A tryptophan projecting from a helix was the most distinctive residue of the site on the target, the UPF0213 protein LSEI_1587 of Lacticaseibacillus paracasei. An 89-residue minibinder was varied against this site. Nothing was measured experimentally: structures and binding effects alike were computational predictions.

Target sequence: MATKTYYFYVLLCADGSFYGGFTDDVKARVATHNAGKGAKYTAQRLPVRLLYHQAFADKHDALSAEWHFKHQTRHRKEVFLEDHQVEWR

Starting binder: SNLKLLKELEKELKKVKKEFEAKEEGASTVEPIKKVLKILEKLYKKGLISKEEFKKYLRDYKILDLFSDDAMDYIFRELEEEIEELKSQ

In silico complex, binder last:
């Protein structure tokens, strides 16, 4: 069996909002978003750019990271990104 | 047994609901949510619940909003691949 790597990732949308997601191929998923074939949220806020991604061996750990990020206020999301030295402005 | 899985699911969903109502975050909700997801995946692979029922359990307990569309689409694609592998044995 092939070993899979799972990713939590964060996009910056054109309106300045953050979109948290989950995938096994970050590059392909960002391209899908920018083609307007990703999520309804991002399709209405194109273009998007990748701000952050994090690899996990365990699918449920990657999902947990995504839901933790989504559950945060905008301020805490900004702190998270700063803590990982991500520029989002 | 299938009945045992459904009882365990109910137990974990109640934990999630109680913890959201108490506004607990992070570690306190992570384990029940992981267990819920694993149980729902088992029920789905057994053909005991539909995709819509899977999502309904998550939606009714406010877990579904923690997942991006990416995550839900990936989870079902992976489950369908596993089901197809079992059929081809």
């Amino acid at each position: 069996m092939a070993t899979k790597t799972y990713y939590f990732y964060v996009l910056l949308c054109a309106d300045g909002s953050f979109y948290g997601g989950f995938t096994d191929d970050v590059k392909a998923r960002v391209a899908t978003h920018n083609a307007g074939k990703g999520a309804k949220y991002t399709a209405q806020r194109l273009p998007v750019r990748l701000l952050y991604h994090q690899a996990f061996a365990d699918k449920h750990d990657a999902l947990s990271a995504e839901w933790h990020f989504k559950h945060q206020t905008r301020h805490r999301k900004e702190v998270f990104l700063e803590d990982h030295q991500v520029e989002w402005r | 047994s299938n009945l045992k899985l459904l009882k365990e699911l109910e137990k974990e969903l109640k934990k999630v609901k109680k913890e959201f109502e108490a506004k607990e975050e992070g570690a306190s909700t992570v384990e029940p949510i992981k267990k819920v997801l694993k149980i729902l995946e088992k029920l789905y692979k057994k053909g005991l619940i539909s995709k819509e029922e899977f999502k309904k359990y998550l939606r009714d307990y406010k877990i579904l909003d923690l997942f991006s569309d990416d995550a839900m689409d990936y989870i079902f694609r992976e489950l369908e691949e596993e089901i197809e592998e079992l059929k081809s044995q």

Initially, the binder's second helix lay against target H60 and W67, a loop ran past target E66, W67 and K70, and the fourth helix met the target's strand residues Y6, Y9, Y19 and F22.

When the binder carried S68→H in the first round, its predicted affinity held about steady. The loop serine had hydrogen-bonded to target E66 through both backbone and side chain. Histidine kept these bonds, bonded to the backbone of target G20 and rested against target Y19, G20 and K70. Losses elsewhere, including binder I33 and F67 leaving target W67, may have offset the gains. The starting design remained the running best.

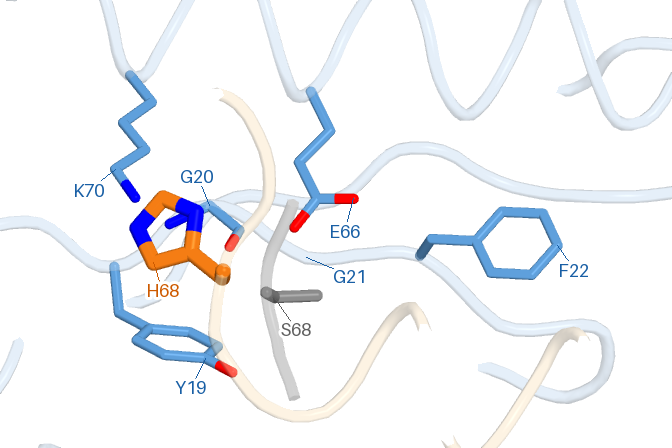
S68→H near target Y19, G20, E66 and K70, with the old side chain gray, the new one orange and target residues blue. Only one of the repeated predictions is pictured each time, with dashes for its possible hydrogen bonds; the text counts only contacts that most of the models share.

In the modelled complex, Y44→F + L66→Q was an affinity-enhancing change. Position 44, in the second helix, had no steady target contact in either form. In the loop, leucine had simply leaned on target W67, whereas glutamine both packed against and hydrogen-bonded to target W67 and H71. An amide suits rings bearing polar nitrogens, although its contribution was not isolated. Both swaps were carried forward.

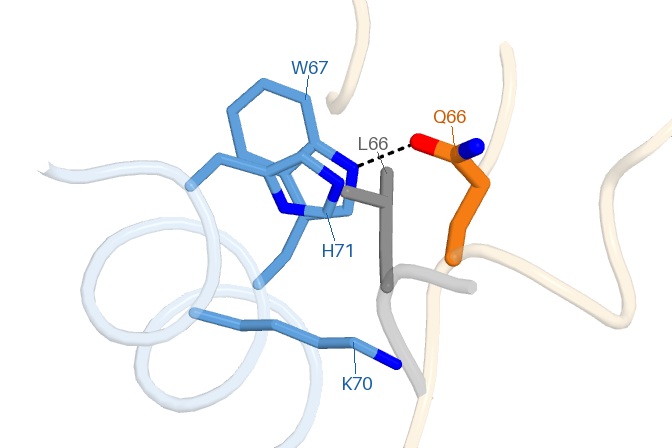
L66→Q beside target W67, K70 and H71.

With L64→D, the binder was predicted to bind more tightly, and the swap was kept. Neither side chain at this loop position engaged the target. Elsewhere, binder D70 gained packing against target F22 and binder Q66 lost it against target W67, shifts that did not clearly explain the improvement.

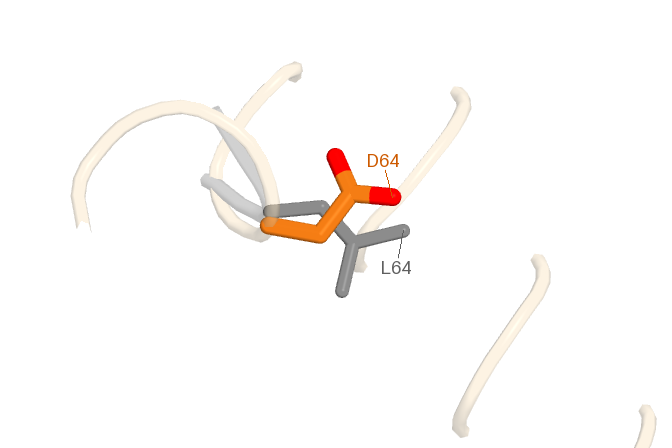
L64→D, with no target residue near enough to draw.

Once T29→I + D70→W was made, computed recognition of the target deteriorated. Binder position 29 lost only a glancing contact with target W67. Binder D70, in the fourth helix, had hydrogen-bonded to target Y9 and Y19 and formed a salt bridge with target R29. Tryptophan merely lay against target F22, T23 and R29, plausibly a poor substitute for a carboxylate among hydroxyls and a positive charge. The pair was discarded.

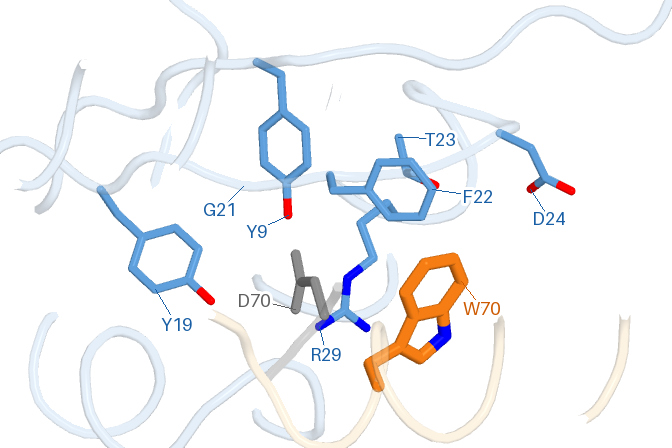
D70→W among target Y9, Y19, F22, T23 and R29.

Q66→P + Y74→F probably left the binder binding far less tightly, according to the prediction, and was dropped. No reliable bound arrangement emerged, so any explanation rested on the old contacts. Proline lacked the amide that had bonded to target W67 and H71, and might have distorted the loop. Phenylalanine, in the fourth helix, lacked the hydroxyl for bonding to target K4 and D24.

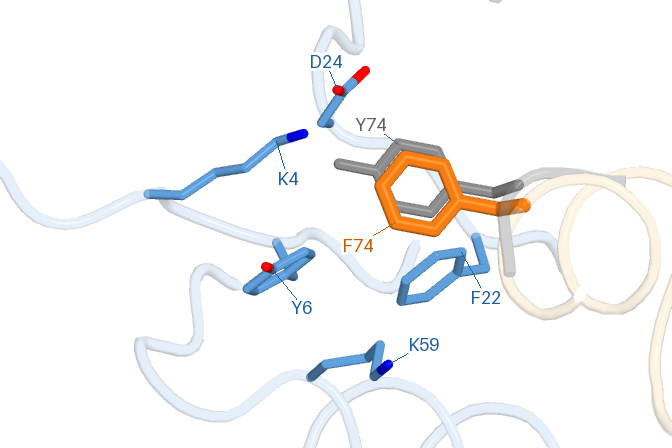
Y74→F near target K4, Y6, F22 and D24.

When the binder carried D65→E + D69→E, its predicted affinity rose slightly. Loop position 65 gave up a backbone hydrogen bond to target K70 and now only brushed it. At position 69 in the fourth helix, aspartate had grazed target Y19, while glutamate met target A39 and bonded to the backbone of target K40, presumably through its longer reach. This design became the running best.

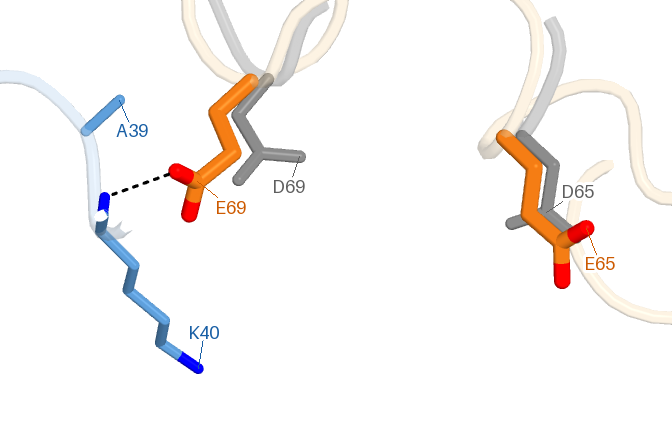
D69→E and D65→E, shown with target A39 and K40.

For the bound design, K34→E + Y74→Q was computed to be a strongly affinity-reducing change. Binder K34, in the second helix, had rested on target H60, which glutamate scarcely reached; the reversed charge may also have been unwelcome near target D61. Glutamine at position 74 retained contact with target F22 and D24 but lost target Y6. This round could not apportion the damage, and neither swap was retained.

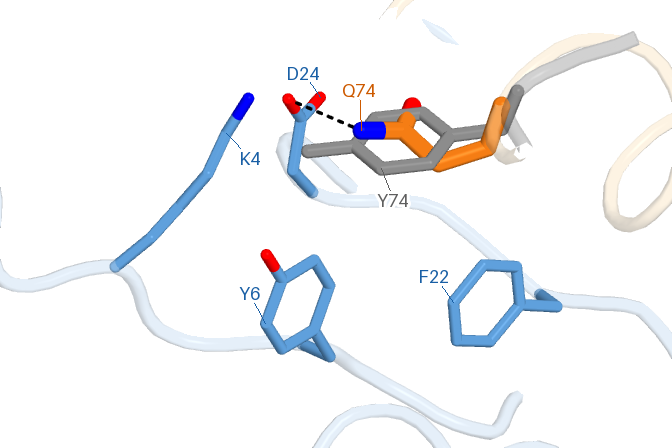
Y74→Q beside target K4, Y6, F22 and D24.

With Q66→K + L79→A, the binder appeared in the prediction to bind far less tightly. Lysine lay along target W67 and H71 without glutamine's hydrogen bonds, and binder E69 lost its hold on target A39 and K40. Position 79 made no steady target contact, though trimming it might have loosened the binder's own packing around the fourth helix. The running best stood.

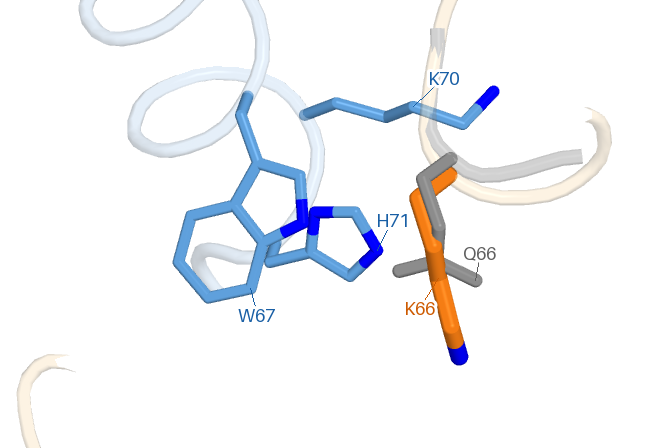
Q66→K beside target W67, K70 and H71.

Once V30→Y + Q66→H was introduced, predicted recognition worsened. Valine in the second helix had touched target S64 and W67; tyrosine extended this to target L63 and H60, hydrogen-bonding to the latter. Histidine kept the loop's bond to target H71 but not that to W67, and binder E69 lost its bond to target K40. Broader packing apparently did not repay these losses, and the pair was set aside.

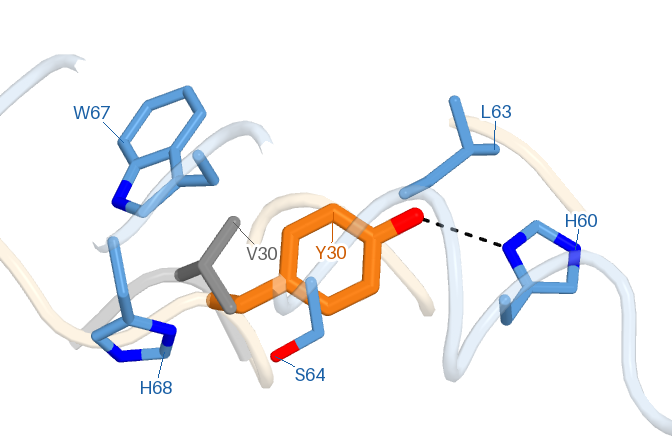
V30→Y against target H60, L63, S64 and W67.

F76→I probably left the binder binding about as tightly, by the computed comparison. This fourth-helix position had no lasting contact with the target before or after. Some packing elsewhere lapsed, including that of binder K34 on target H60, with little apparent consequence. The swap was not adopted.

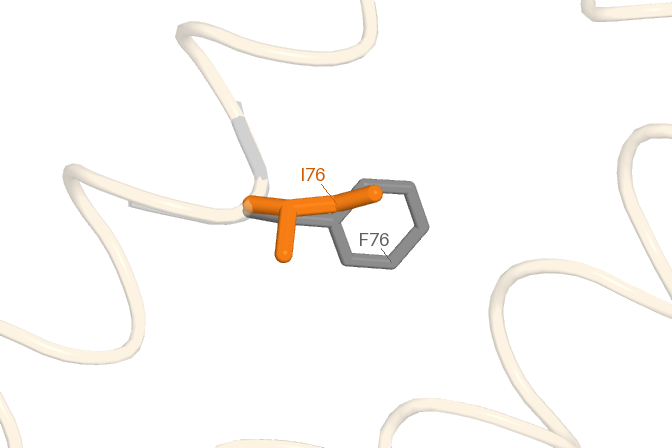
F76→I, with no target residue close enough to show.

When the binder carried I83→K + E85→K, its expected affinity rose, and both swaps joined the running best. Neither fourth-helix position engaged the target in either form. Binder K34 gained contact with target S64, and binder D70 with target G21 and the F22 backbone, while binder I75 and E78 left target L63 and Y6, respectively. An indirect effect of charge or helix placement was possible, but the contacts did not settle it.

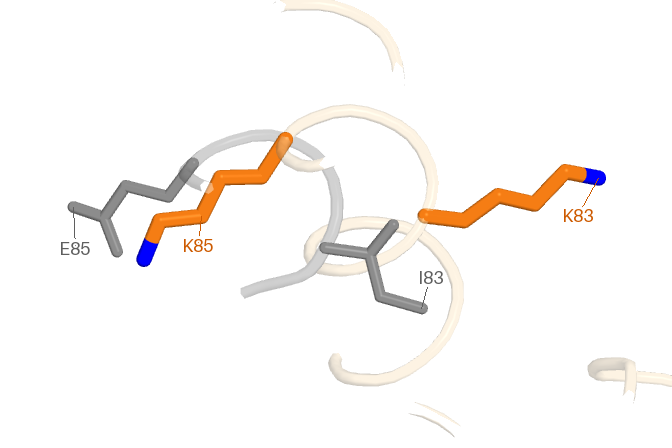
I83→K and E85→K, with no target residue within drawing range.

In the modelled complex, Y74→Q alone was a slightly affinity-reducing change and was not kept. Glutamine preserved packing against target F22 and D24 and the hydrogen bond to D24, but lost target K4 and Y6. So mild a penalty suggested that K34→E had contributed to the earlier large decline, although the surrounding design had since changed.

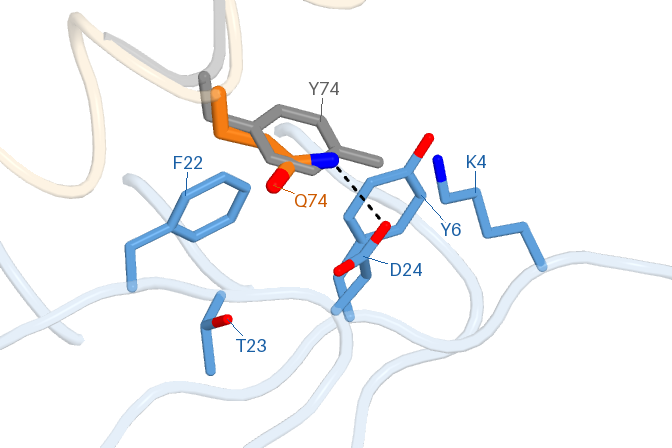
Y74→Q among target K4, Y6, F22, T23 and D24.

With I33→V + K83→I, the binder was predicted to bind less tightly. Shortening position 33 in the second helix removed a faint contact with target W67, while position 83, restored to isoleucine, still made no steady contact. The salt bridge from binder K34 to target D61 and the hydrogen bond from binder Q66 to target H71 disappeared, which may account for the decline. Both swaps were rejected.

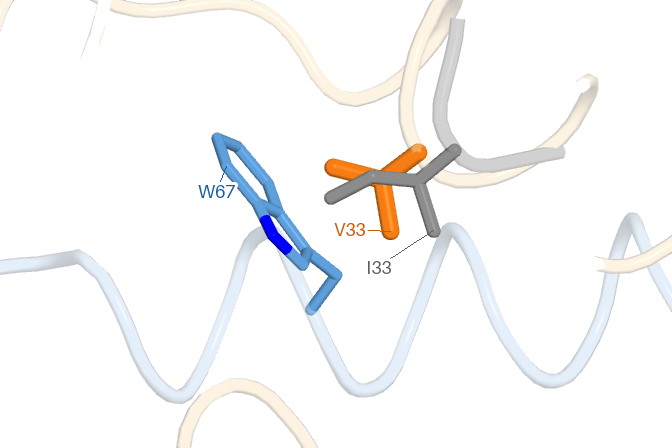
I33→V near target W67.

Once E65→Y + D70→I was made, computed recognition deteriorated sharply, and no dependable complex was obtained. Binder E65 had only skimmed target K70, but binder D70 had bonded to target Y9, Y19 and the F22 backbone and paired with target R29. An isoleucine side chain could supply none of this polar chemistry, a likely cause, though tyrosine's part was not separated. The running best was unchanged.

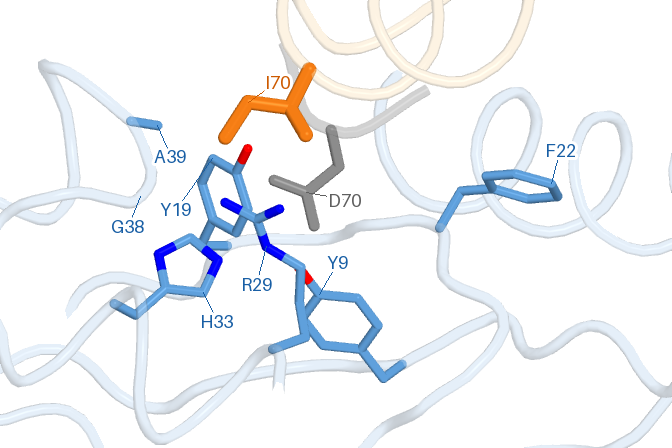
D70→I among target Y9, Y19, F22, R29 and H33.

The best design overall therefore carried Y44→F + L64→D + D65→E + L66→Q + D69→E + I83→K + E85→K. Its interface was confidently modelled, and it was predicted to bind far better than the start.

Final binder: SNLKLLKELEKELKKVKKEFEAKEEGASTVEPIKKVLKILEKLFKKGLISKEEFKKYLRDYKIDEQFSEDAMDYIFRELEEEKEKLKSQ

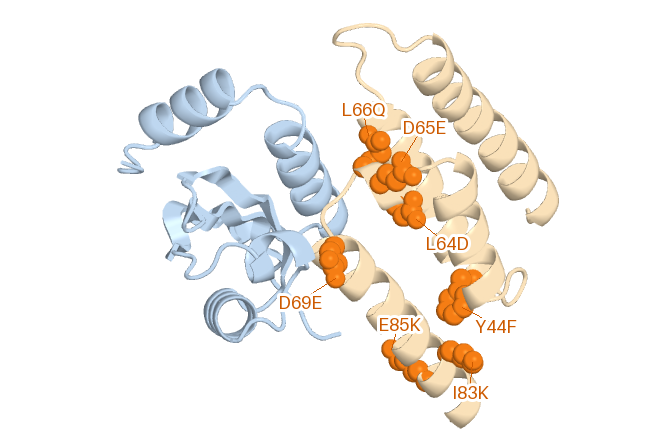
The whole final complex, with the target pale blue, the binder pale orange and side chains differing from the start as orange spheres.

Taken together, the predictions favored polar partners for this target's aromatic residues. Binder position 70 was best served by an aspartate facing target Y9, Y19 and R29, and position 66 by a glutamine bridging target W67 and H71, although both preferences were inferred from paired swaps. At position 74, tyrosine against target Y6, F22 and D24 was slightly preferred to glutamine. Serine or histidine at position 68 could bond to target E66, and glutamate at position 69 reached the backbone of target K40. Hydrophobic binder V30 and F67 lay against target W67, while binder K34 and E41 complemented the charges of target D61 and K59. Away from the interface, the predictions favored aspartate at binder position 64 and the lysine pair at 83 and 85. They argued, always on the evidence of paired swaps, against hydrophobic replacements at binder position 70, against proline, lysine or histidine at 66, and against a negative charge at 34.